The target is a type II toxin-antitoxin system RelE/ParE family toxin from a Marinimicrobia bacterium.

Target sequence: MSRKKGDREKQIEDSKMRWLTRYTDWAVKRLRFDEFDEASANEFLLKVKAEILKRFPGREKEYFLIYHRRFARILLKRGIIIELYDSNAIN

Starting antibody Fv, with heavy (HC) and light (LC) chains each numbered sequentially: VH: QVQLQESGPGLVKPSETLSLTCTVSGGSVRSRENSWIRQPPGKGLEWIGYINSIGIAAYNPSLKSRVTISVDTAKNQFSLNLNSVTAADTAVYYCARRDIGRSSSTGEPEKIVVWGQGTPVTVSS VL: DIVMTQSPLSLPVTPGEPASMSCRSSQSHLRFRGDTDSDWYLQKPGQSPQLLIYLDSKRASGVSDRFSGSGSGTNFTLKISRVEAEDVGVYYCMQNLDYPNTFGPGTKVDIK

All structures and outcomes here are computed predictions, not binding measurements.

## HC I100P and LC D35H

HC Ile100 rests against target Leu76 and Ile81, while LC Asp35 forms salt bridges with target Arg73 and Lys77. Think of this pair of mutations as a large downgrade to predicted binding. The model cannot place the mutant reliably. Lost hydrophobic packing or lost charge pairing could each be responsible.

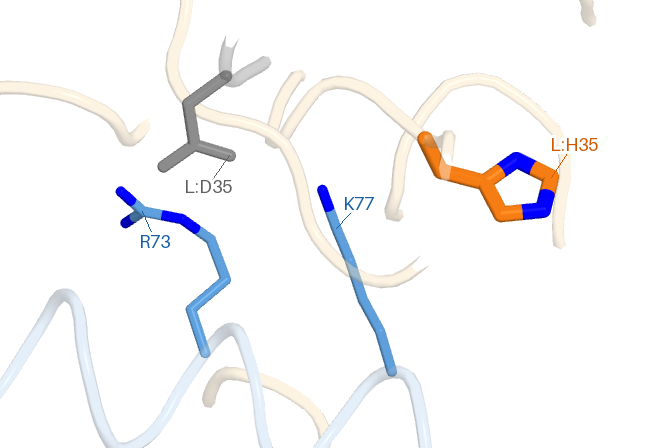
LC D35H is overlaid on the parent's pose, with the old side chain gray, the new one orange and target Arg73 and Lys77 blue. In every panel, a dashed line is a polar contact in that particular model; the description keeps to bonds found in a majority of the models.

## LC D37Y and LC N96E

LC Asp37 lies against target Arg73 in a salt bridge, and the LC Asn96 backbone hydrogen-bonds to target Arg69. The mutations leave the predicted hold far looser than the parent's. No dependable pose emerges, suggesting that the new glutamate cannot stand in for the lost aspartate.

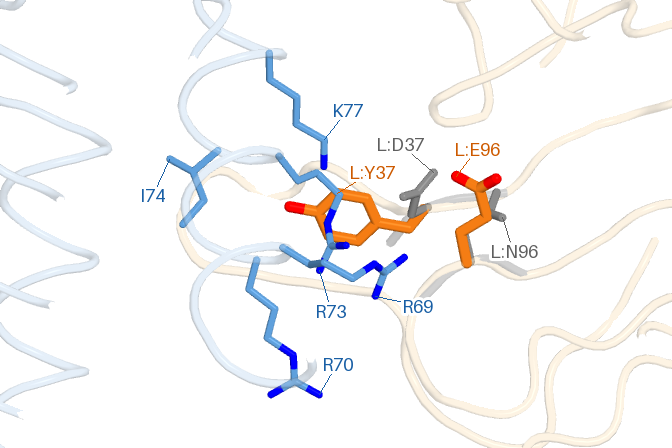
LC D37Y and N96E are overlaid on the parent's pose near target Arg69, Arg73 and Lys77.

## LC D35Q

This mutation alone replaces the acidic partner of target Arg73 and Lys77. Under it, interaction with the target is expected to be strongly disfavoured, and the binding geometry is unresolved. Glutamine can hydrogen-bond but is longer and neutral, so the negative charge probably matters here.

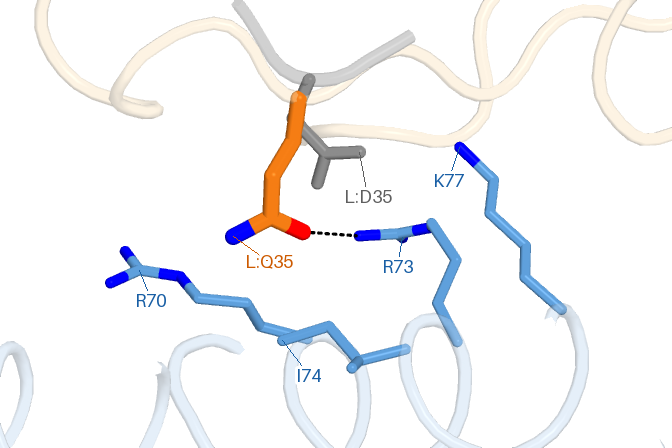
LC D35Q is shown with target Arg70, Arg73, Ile74 and Lys77.

## HC I54T

HC Ile54, in CDR-H2, contacts target Phe64 and Asp86. From what the model says, I54T likely has little effect on binding, and the parent is kept. Threonine only grazes target Leu84, Asp86 and Ala89, which suggests that the isoleucine's packing contributes little.

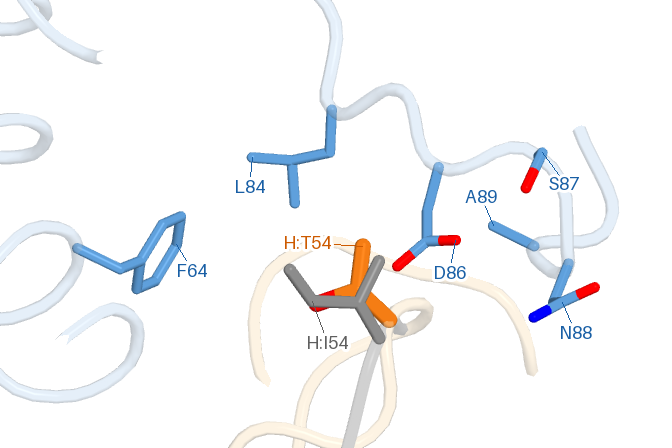
HC I54T is shown with target Phe64, Leu84, Asp86 and Ala89.

## LC D37N and LC L55F

LC Asp37 pairs with target Arg73, and LC Leu55 in CDR-L2 lies against target Arg73, Leu76 and Lys77. In this mutant, the modelled interaction is greatly weakened, with no trustworthy placement. Asparagine removes the charge and phenylalanine may crowd the target helix, but their effects cannot be separated.

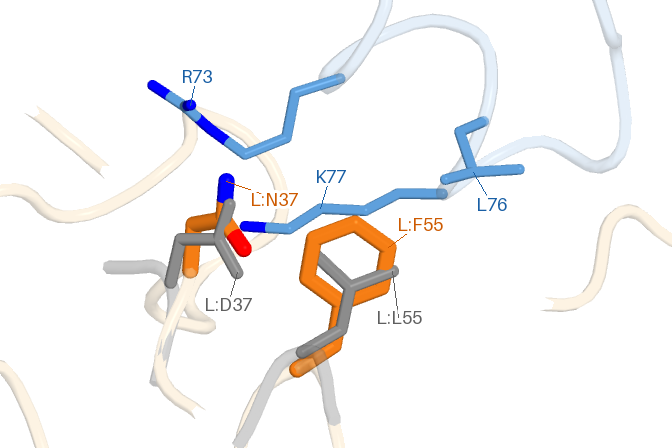
LC D37N and L55F are overlaid on the parent's pose beside target Arg73, Leu76 and Lys77.

## HC Y50N

HC Tyr50, in CDR-H2, only brushes target Leu65. Y50N amounts to a large downgrade in predicted binding. The mutant has no well-defined pose, and so slight a contact does not explain the loss. The aromatic ring may support the neighbouring binder loops.

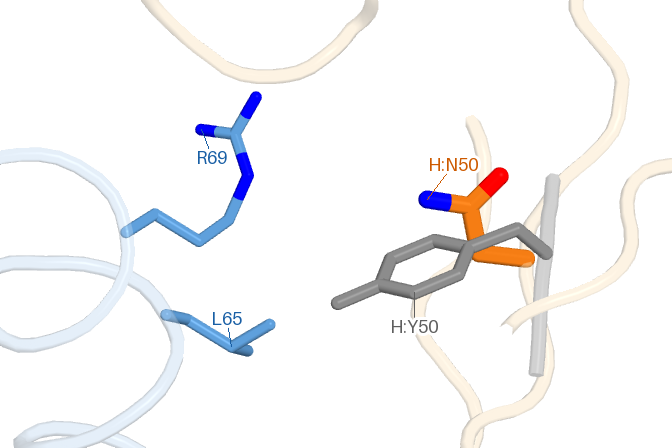
HC Y50N is overlaid on the parent's pose near target Leu65 and Arg69.

## HC R30L and HC S53N

HC Arg30 in CDR-H1 has no consistent target contact, and HC Ser53 in CDR-H2 lightly touches target Leu84. Together, the mutations leave the predicted hold tighter, and this mutant becomes the parent. HC Asn53 sits more closely against target Leu84, while HC Leu30 remains unengaged. Asparagine's extra reach may help, although an indirect effect of the leucine is also possible.

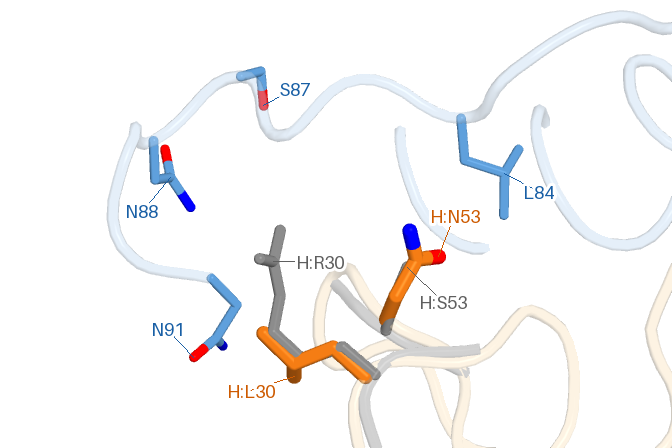
HC R30L and S53N are shown with target Leu84, Ser87, Asn88 and Asn91.

## LC Y99H

LC Tyr99, in CDR-L3, contacts target Leu65 and Arg69 and hydrogen-bonds to the latter. Under Y99H, interaction is predicted to be favoured, and the mutation is carried forward. Histidine keeps the packing without the hydrogen bond, and HC Glu33 gains a salt bridge to target Arg69. The smaller ring may let that arginine reach the acid.

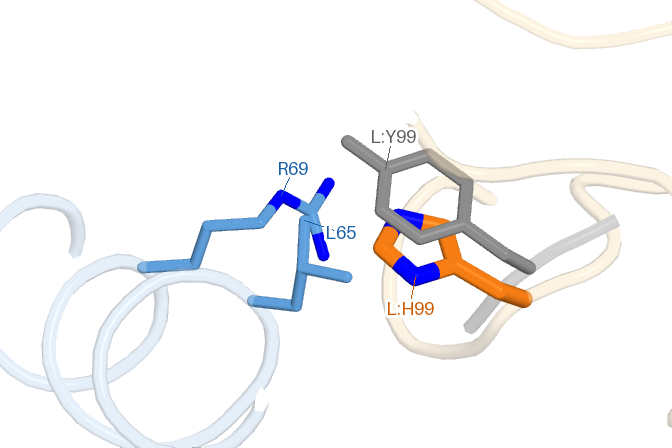
LC Y99H is shown with target Leu65 and Arg69.

## HC Y50R

In the current parent, HC Tyr50 rests against target Leu65. According to the model, Y50R likely diminishes binding severely, and no clear pose results. Since asparagine also fares badly, this position seems to need an aromatic or hydrophobic side chain.

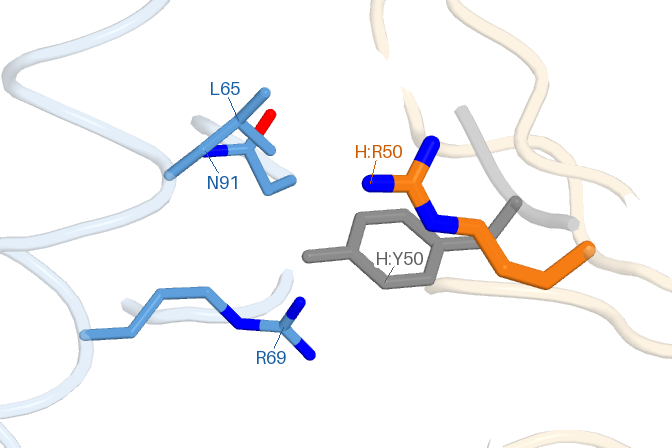
HC Y50R is shown with target Leu65, Arg69 and Asn91.

## HC I100F and LC D35I

HC Ile100 in CDR-H3 covers target Leu76 and Ile81, and LC Asp35 in CDR-L1 pairs with target Arg73 and Lys77. In this mutant, the computed interaction is greatly weakened, with contacts left uncertain. Given D35Q, losing the aspartate may be enough, so the phenylalanine cannot be judged.

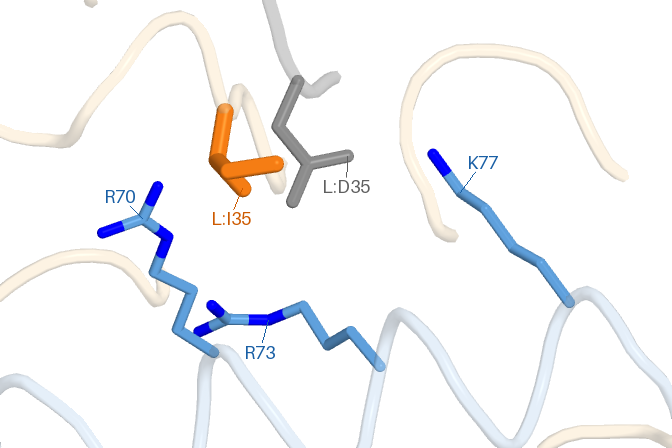
LC D35I is shown with target Arg70, Arg73 and Lys77.

## HC N53F and LC N96D

HC Asn53 only skims target Leu84 in this parent, and the LC Asn96 backbone bonds to target Arg69. Think of the pair as a major downgrade to predicted binding. The binder shifts, leaving HC Phe53 just touching target Tyr67 and LC Asp96 just touching target Arg73. HC Arg32 loses its salt bridge to target Glu83, and CDR-H2 loses packing against target Phe64 and Leu84. The bulky ring may not fit the original pose, though either mutation could drive the shift.

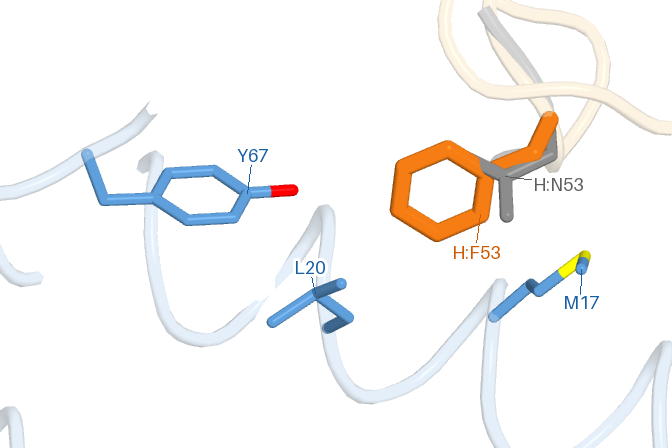
HC N53F is shown near target Met17, Leu20 and Tyr67, with the parent overlaid on the mutant's pose.

## LC R31Y and LC L97E

The LC Arg31 backbone hydrogen-bonds to target Arg70, and LC Leu97 grazes target Arg69 and Arg73. These mutations leave the predicted hold looser than the parent's. LC Tyr31 disengages, while the LC Glu97 backbone bonds to target Arg69 and Arg70, and LC Phe32 gains packing against target Val28, Arg70 and Phe71. Losses may outweigh these gains: HC Glu33 parts from target Arg69, and HC Ile54 from target Leu84.

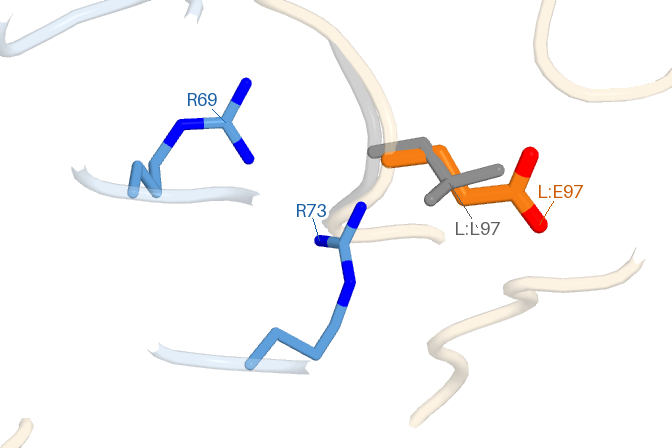
LC L97E is shown with target Arg69 and Arg73.

## LC G34D

LC Gly34, in CDR-L1, makes no lasting target contact. With G34D, interaction is expected to be disfavoured. The aspartate forms salt bridges with target Arg32 and Arg70, but neighbouring LC Asp35 loses target Lys77. HC contacts also rearrange, with HC Tyr50 no longer packed against target Leu65. Glycine's flexibility may be needed to position the loop.

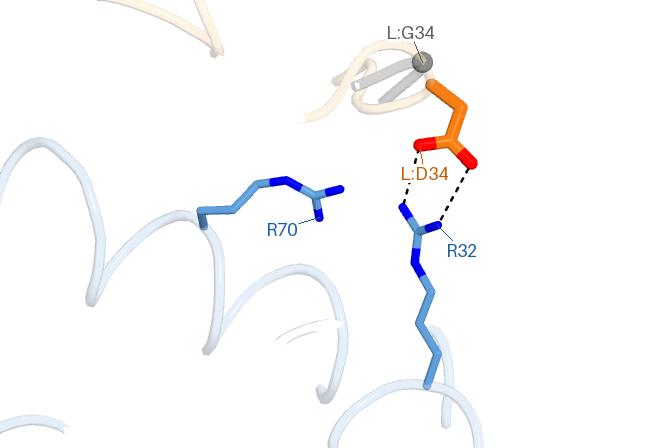
LC G34D is shown with target Arg32 and Arg70.

## HC G101Y and LC D37F

HC Gly101 makes marginal contact with target Ile81, and LC Asp37 pairs with target Arg73. From what the model says, the pair likely diminishes binding sharply. No reliable complex is obtained. Loss of the salt bridge would fit the other LC Asp37 mutants, although tyrosine could also distort CDR-H3.

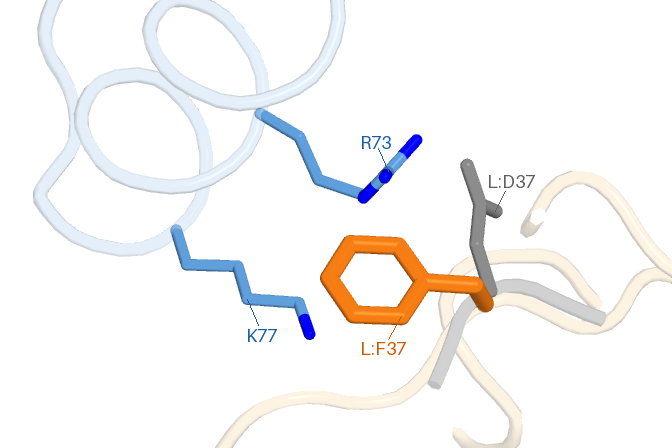
LC D37F is overlaid on the parent's pose beside target Arg73 and Lys77.

## HC N53S and HC P109A

HC Asn53 brushes target Leu84, and HC Pro109 in CDR-H3 sits against target Leu76, Gly79 and Ile81. In this mutant, the predicted interaction is weakened. The restored serine still brushes target Leu84. HC Ala109 lies along target Gly79 to Ile81, gaining a backbone hydrogen bond to Gly79 but leaving Leu76. Among other changes, HC Arg102 loses its bond to target Gly79, and HC Arg32 its bridge to target Glu83. A less rigid CDR-H3 or the reversal of S53N could be responsible.

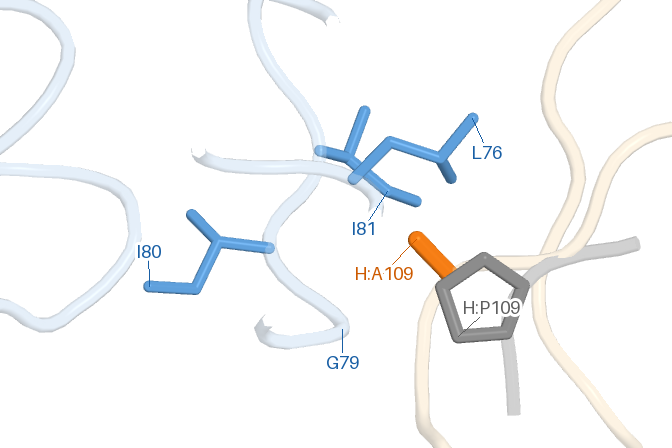
HC P109A is shown with target Leu76, Gly79, Ile80 and Ile81.

## HC R102T and LC L55D

HC Arg102 forms a salt bridge with target Glu38, bonds to the target Gly79 backbone and contacts target Ile81. LC Leu55 rests on target Arg73, Leu76 and Lys77. Think of these mutations as a large downgrade to modelled binding. The pose is undetermined. Threonine lacks arginine's reach and charge, and aspartate probably suits target Leu76 poorly despite the basic residues nearby.

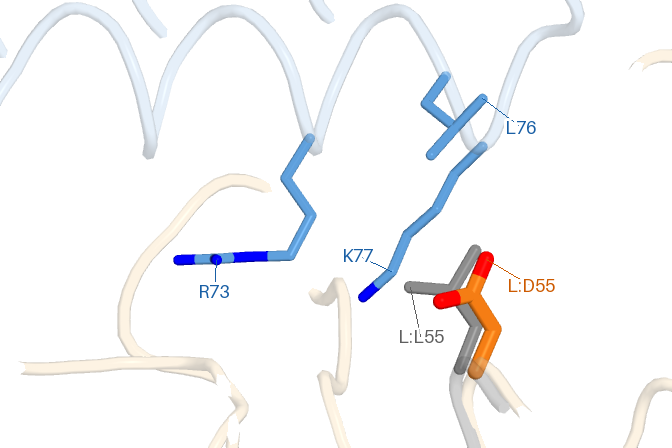
LC L55D is overlaid on the parent's pose beside target Arg73, Leu76 and Lys77.

## Final design and target preferences

The best design carries HC R30L, HC S53N and LC Y99H. It is predicted to bind far better than the starting design, with moderate confidence in its interface.

Final sequences: VH: QVQLQESGPGLVKPSETLSLTCTVSGGSVLSRENSWIRQPPGKGLEWIGYINNIGIAAYNPSLKSRVTISVDTAKNQFSLNLNSVTAADTAVYYCARRDIGRSSSTGEPEKIVVWGQGTPVTVSS VL: DIVMTQSPLSLPVTPGEPASMSCRSSQSHLRFRGDTDSDWYLQKPGQSPQLLIYLDSKRASGVSDRFSGSGSGTNFTLKISRVEAEDVGVYYCMQNLDHPNTFGPGTKVDIK

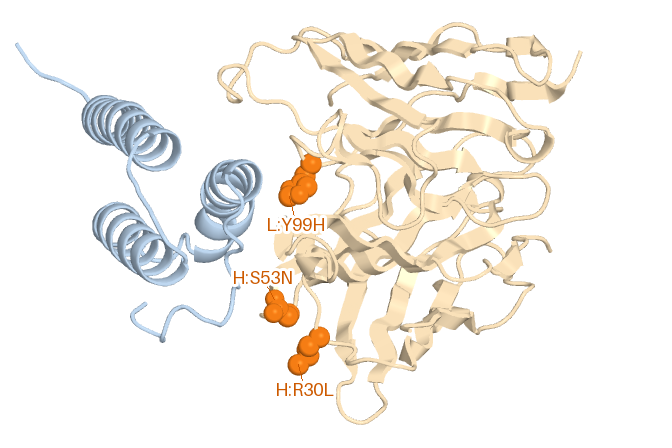
The final complex shows the target in pale blue, the binder in pale orange and the mutated side chains as orange spheres.

The predictions favour acidic residues facing the target's basic helix: LC Asp35 against Arg73 and Lys77, LC Asp37 against Arg73, and HC Glu33 against Arg69. Of these, only LC Asp35 is tested alone. Beside target Arg69, histidine is preferred to tyrosine at LC position 99.

They also favour hydrophobic packing, with HC Tyr50 and Ile56 near target Leu65, and HC Ile100, HC Pro109 and LC Leu55 around target Leu76 and Ile81. HC Arg32 and Arg102 supply positive partners for target Glu83 and Glu38. Apart from HC Tyr50, these assignments rest on modelled contacts or paired mutations. HC position 54 tolerates threonine in the starting design.

The predictions argue against removing either of those LC aspartates, putting asparagine or arginine at HC position 50, or replacing LC Gly34 with an acid. New contacts appear to bring no benefit when they displace established salt bridges.